Mutating a minibinder against a bacterial protein adenylyltransferase

The surface that the binder covered on this bacterial protein adenylyltransferase was mostly helical. It ran from an exposed tryptophan and a cluster of acidic side chains to a patch of tyrosine, proline and glutamine, with a lysine nearby. All structures and binding effects described here were predicted by computation, and none was measured in an experiment.

Target sequence: MAYSIDPIENNCYPGTSVLVNKFDIHDEAKLNEVETVLVSARSAEWTAEPMVKSFDFAHYKAVHRFLFADLYDWAGQVRTVNISKKGTDFCPAKDVEKQADLIFKRLQDWKYLRGLSHDTFVEEITDFYCSTNYLHPFREGNGRTQRTFLTQLIRNAGYELNWSEVDGDLLMIATIQSAQGVMDLLQQLLNEAITERRLSSHSSPQN

Starting binder, 69 residues: MLDLSDEEFDEFLELFHEAFKEIFPRRQTREDVIKAYSPSSIENKELRRLRRHFRHFYWQFLPRLSRRR

Structure prediction before any mutation:
């Protein structure tokens, strides 16, 4: 489902809800199909061989650029328009950079969530998920960017999350509920999907 | 931490109390927020729970601030 934006600010081809793109695709279904194929491939490529490992906002933007540069001229750039989805307003565009600085500084100060027990790690990663979901820095592609970044962050902390094992419809419902302050389902899904990496026995203090 | 001036912080805490006094009966202070966002909160479930409420309420509060700034 597309984001709601201010009525005057529309980056779409005239008379459509289709974002202007580098392939000059004007059909929504075709754009979605092409985007899905390209972004899935780029996400797998990044995950196998990440180009950036700083885990700051520059890293988060670099993921978006890598996933979307073939589709959109604005890949990797923070949006300048306010967006909302299903009644939930995301971070105001003019506040995104400051809020990102706070979110990612906290991640740095908390040692990238390394050394935590599974239960504590899941709680903190759920908080980070909710924070980056609220931040929603880009005009489109926030979910795919978030999942690609989280896959890398979770592995760096000694855990593993295979998104193919997470029911996509449940994740969407859980994400919407978390934007309304109800985090139970999201935390449950992440708790069930996050496991210790097979090549590591490092665990935080006993649960 | 939350991006708030001193006056904004006072307003935030007053509105937070009105919204959550059934769950958190004691009025929260700036020091309570600082503690909830500190790394020491990682091993304290009650501080983590409090932080989640502060964060979510702050996101509801932020659009009000953005319009003023």

The binder laid its fourth helix along this surface, with further contacts from its third helix and N-terminal loop. Each round made one mutation in the running best, initially the starting design.

Round 1 tested R48M in the binder's fourth helix, where the arginine formed a salt bridge with the target's E123. Computed binding went down sharply. Methionine only grazed the target's T120 and E123, the binder shifted, and its R51 lost a salt bridge to the target's D127. The missing charge had probably helped hold the helix in position.

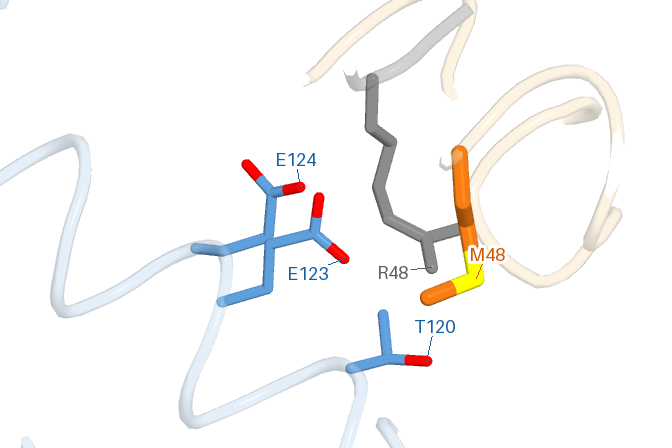
R48M near target T120, E123 and E124, with the old side chain gray, the new one orange and target residues blue. In every panel, a dashed line is a polar contact in that particular model; some don't hold up in repeat predictions, and the text doesn't count them.

In round 2, D3N changed an aspartate in the binder's N-terminal loop that lay against the target's K98 and paired with its charge. The mutation was predicted to be very harmful. Asparagine kept the packing but not the salt bridge. Since the two side chains are similar in shape, charge was the likely difference.

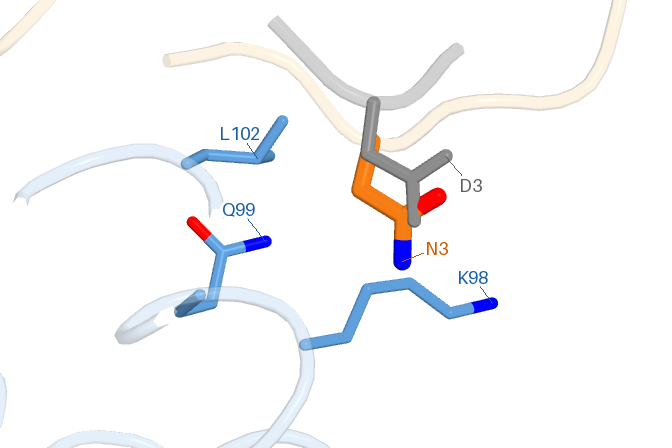
D3N beside target K98, Q99 and L102.

Round 3 made I42L in the third helix, where isoleucine rested on the target's W110. Computed binding went up, and this design became the running best. Leucine kept W110 and also reached the target's L116 and E124, perhaps because branching farther from the backbone suited the site. Elsewhere, the binder's Y37 settled against the target's R106, while its R52 let go of the target's D127.

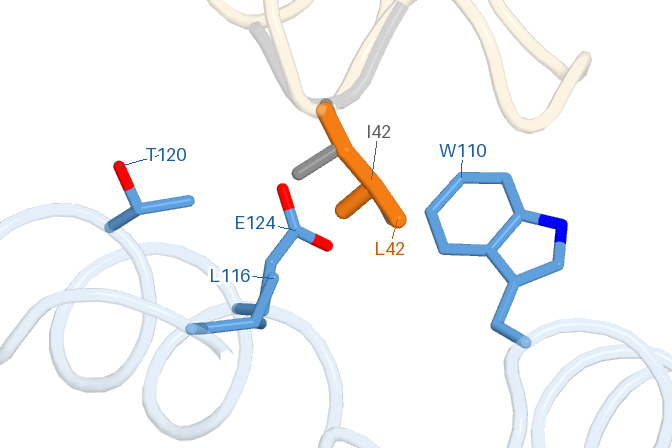
I42L among target W110, L116, T120 and E124.

With L42 carried forward, round 4 tried R67K near the binder's C terminus, where arginine had no lasting contact with the target. The swap was predicted to be harmless but brought no gain, and it was not kept. Lysine made no lasting contact either, as might be expected for a similar residue outside the interface.

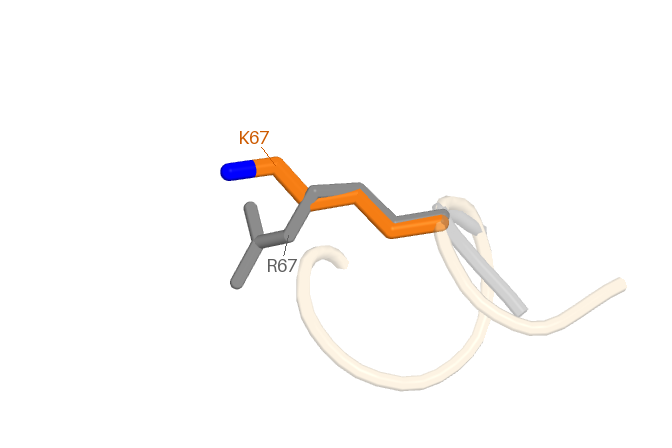
R67K, with no target residue close enough to draw.

Round 5 introduced L42M, replacing the leucine that touched the target's W110, L116 and E124. Computed binding went down. Methionine touched the same residues, and new polar contacts even appeared elsewhere, so the contacts did not explain the decline. A more flexible side chain may have fitted less snugly.

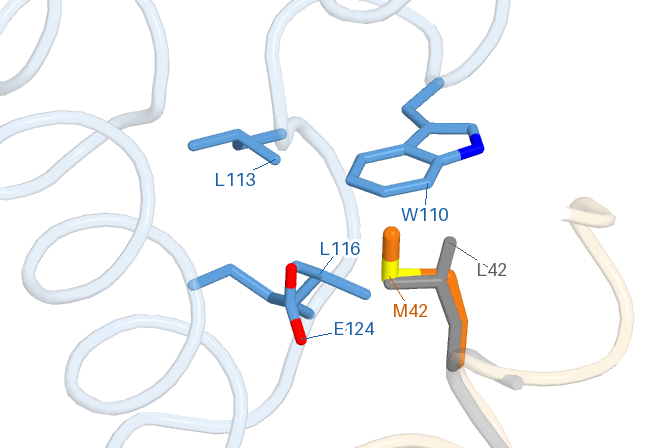
L42M with target W110, L113, L116 and E124.

Round 6 turned to R51Q in the fourth helix. This arginine lay on the target's W110 and formed salt bridges with E124 and D127, although it also sat near the positive R106. Computed binding fell steeply. Glutamine hydrogen-bonded to R106 but gave up the other contacts. Relieving the repulsion apparently could not make up for losing the acidic partners and the tryptophan.

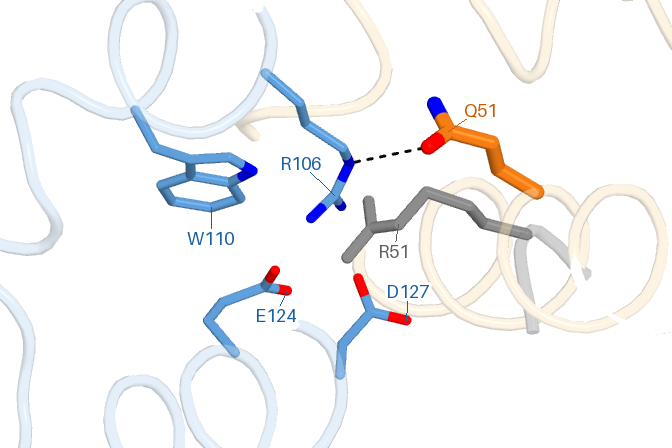
R51Q amid target R106, W110, E124 and D127.

Farther along that helix, round 7 tested L62R. The leucine nestled among the target's P92, D95, Q99 and Y134. This change was predicted to be strongly harmful. Arginine formed a salt bridge with D95 but left the rest of the patch, and the binder's neighboring Y58 and S66 lost packing too. The site seemed to favor a close nonpolar fit over a charge pair.

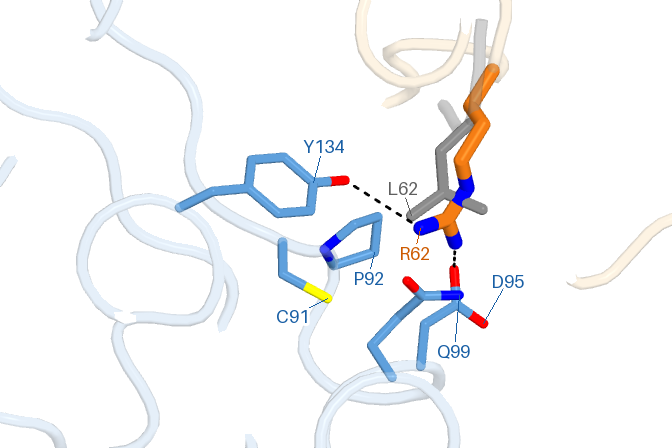
L62R facing target P92, D95, Q99 and Y134.

In round 8, K45R replaced a fourth-helix lysine that only brushed the target's E123. Computed binding stayed about level, leaving the running best unchanged. Arginine found no steady partner, suggesting a peripheral position. The binder's R52 regained its salt bridge to the target's D127, without evident benefit.

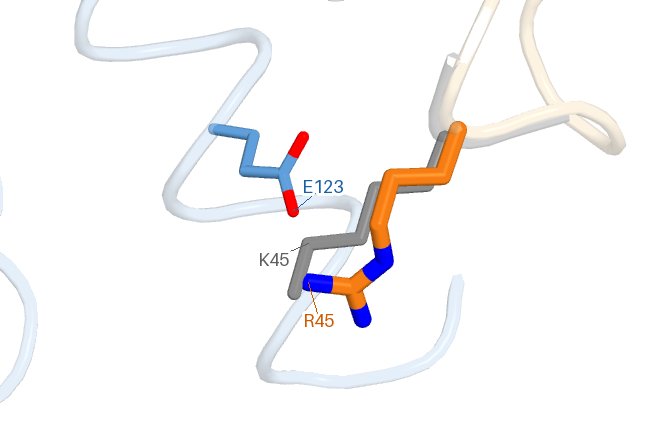
K45R near target E123.

Round 9 tried R48I, exchanging the binder's partner for the target's E123 for a branched hydrophobic residue. A large drop in computed binding followed. Isoleucine scarcely reached E123, and the binder's L42 lost touch with the target's L116. Like methionine, it offered no charge to this acidic surface, which probably accounted for the loss.

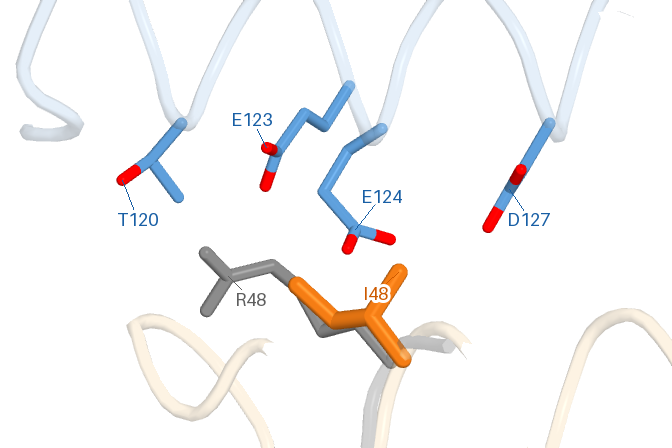
R48I near target T120, E123, E124 and D127.

Round 10 placed an aromatic ring, through L62Y, where leucine met the target's P92, D95, Q99 and Y134. It was predicted to be neutral, so leucine stayed. Tyrosine preserved the packing except against Y134 and added a hydrogen bond to D95. That trade may have come out even, with the ring still covering most of the patch.

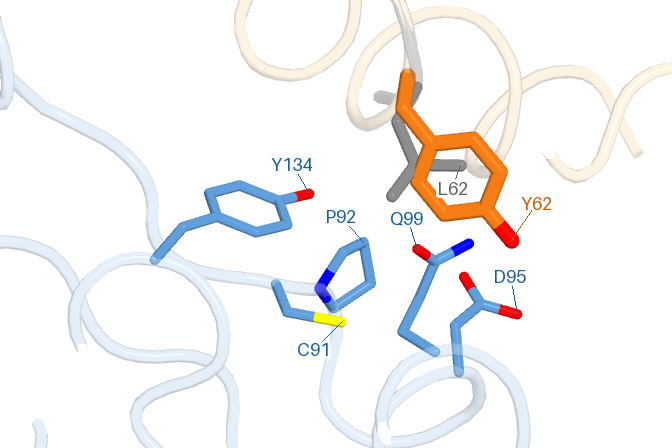
L62Y against target P92, D95, Q99 and Y134.

Round 11 replaced the same leucine, again in its patch around the target's P92 and Y134, with L62K. Computed binding went far down. Lysine made only glancing contact with D95, and the binder's S66 lost both its packing on the target's P92 and its backbone hydrogen bond to K94. As with arginine, a flexible, charged side chain seemed a poor filler here.

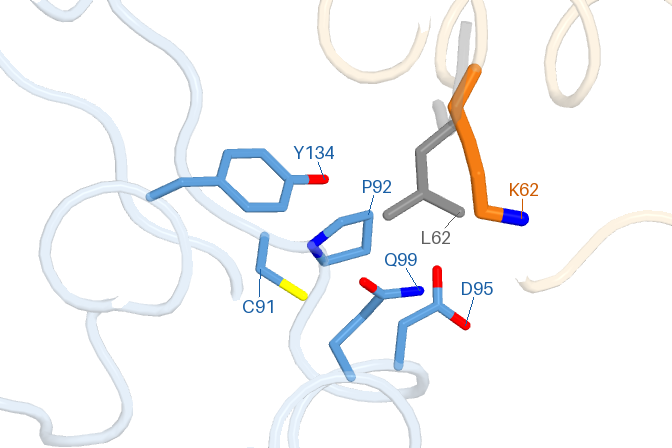
L62K beside target P92, D95, Q99 and Y134.

In round 12, R51I replaced the arginine spanning the target's W110, E124 and D127. The mutation was predicted to be severely harmful. No reliable bound arrangement emerged, so new contacts could not be assigned. Together with the glutamine result, this suggested a need for arginine's reach and charge.

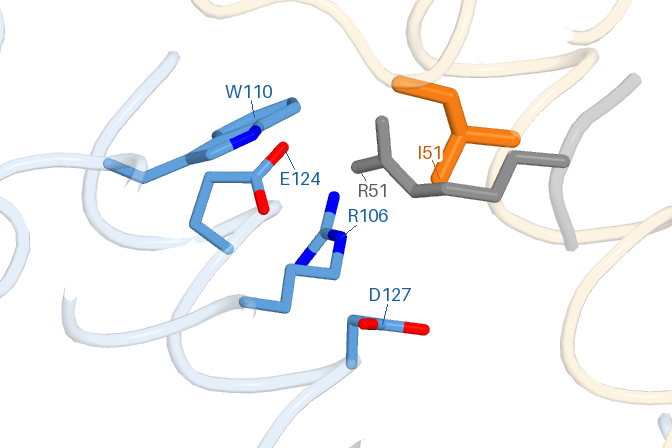
R51I with target R106, W110, E124 and D127.

Round 13 tested R48Q, putting a neutral polar group in place of the arginine paired with the target's E123. Computed binding again dropped substantially. Glutamine held no steady contact, and the binder moved, pulling its R51 off the target's W110. The binder's R52 took up E123, but that apparently could not replace a charge at position 48.

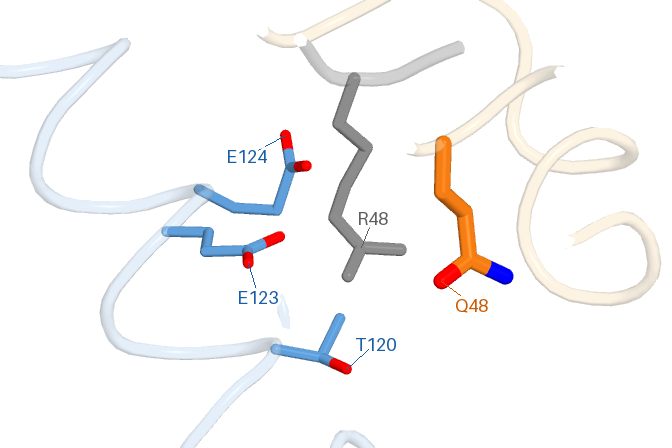
R48Q near target T120, E123 and E124.

Round 14 made L42N, at the leucine lodged against the target's W110, L116 and E124. The predicted harm was large. Asparagine retained only W110, and the binder shifted, breaking the salt bridges from its R48 to E123 and its R51 to D127. A small polar residue probably could not seat the third helix as the hydrophobic ones had.

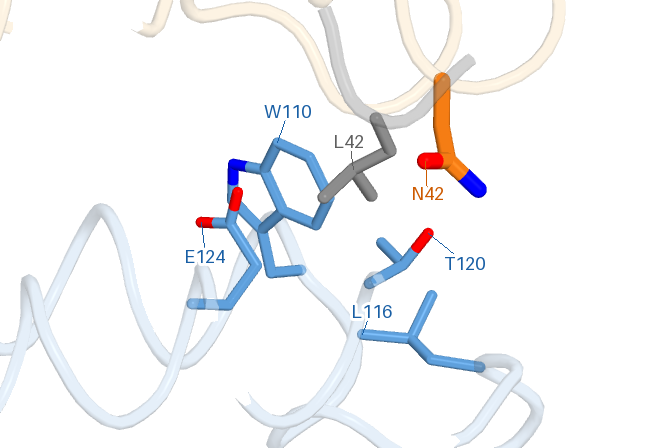
L42N among target W110, L116, T120 and E124.

Round 15 reversed a charge with R48E, at the arginine that bridged to the target's E123. Down went computed binding, by a wide margin. Glutamate found no stable contact, the binder was displaced, and its L42 lost the target's L116 and E124. Repulsion may have contributed, though the neutral replacements suggested that losing arginine was enough.

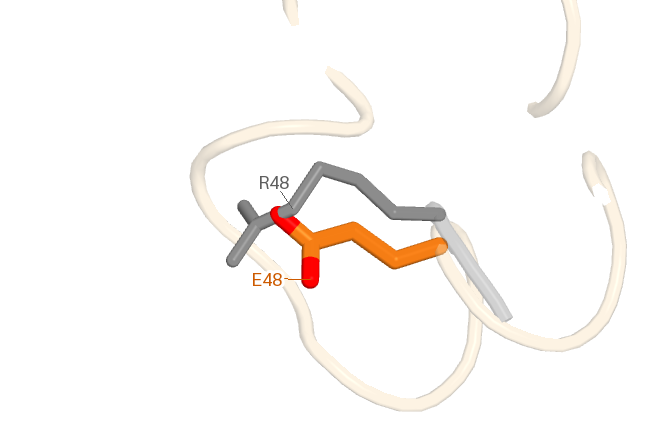
R48E, with the old binder laid onto the new pose and no target residue close enough to draw.

Round 16 tried W59H in the fourth helix, where tryptophan lay across the target's C130, S131 and Y134. The mutation was predicted to be helpful and gave a new running best. Histidine touched only Y134, while the binder's R55 gained packing on C130 and its R52 formed a salt bridge with E123. The smaller ring may have left room for the helix to settle.

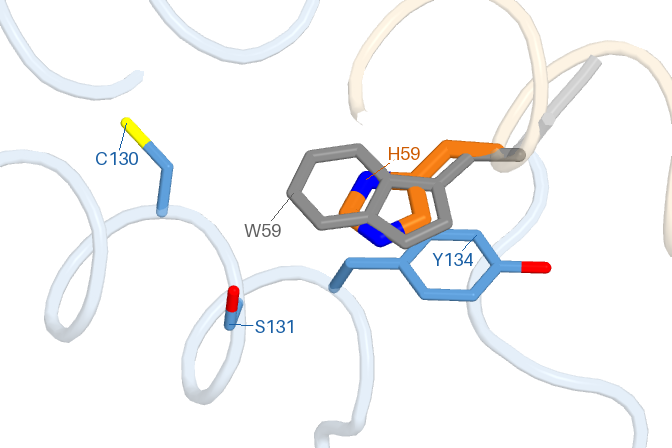
W59H beside target C130, S131 and Y134.

The best design overall carried I42L and W59H. Its computed binding was far above that of the start, and its interface was modelled with confidence.

Final binder: MLDLSDEEFDEFLELFHEAFKEIFPRRQTREDVIKAYSPSSLENKELRRLRRHFRHFYHQFLPRLSRRR

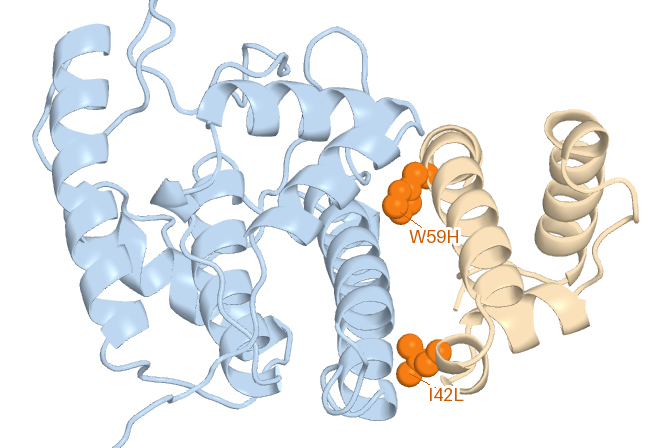
The whole final complex, with the target pale blue, the binder pale orange and the side chains that differ from the start as orange spheres.

Against this target, the predictions favored binder arginines facing the acidic cluster: R48 on E123, and R51 on E124, D127 and W110. The binder's R52 and R55 also paired with that cluster, but were never mutated. Aspartate was preferred to asparagine at binder position 3, beside the target's K98, although the final model showed only packing there.

Between and beyond these charges, the predictions favored a good fit over sheer size. Binder position 42 did best with leucine against the target's W110 and L116, position 59 with histidine rather than tryptophan against Y134, and position 62 with leucine or tyrosine on the P92 patch. Positions 45 and 67 accepted either lysine or arginine. The changes to avoid, by these predictions, were removing the charge at 3, 48 or 51, placing a small polar residue at 42, and putting a positive charge at 62, even with the target's D95 within reach.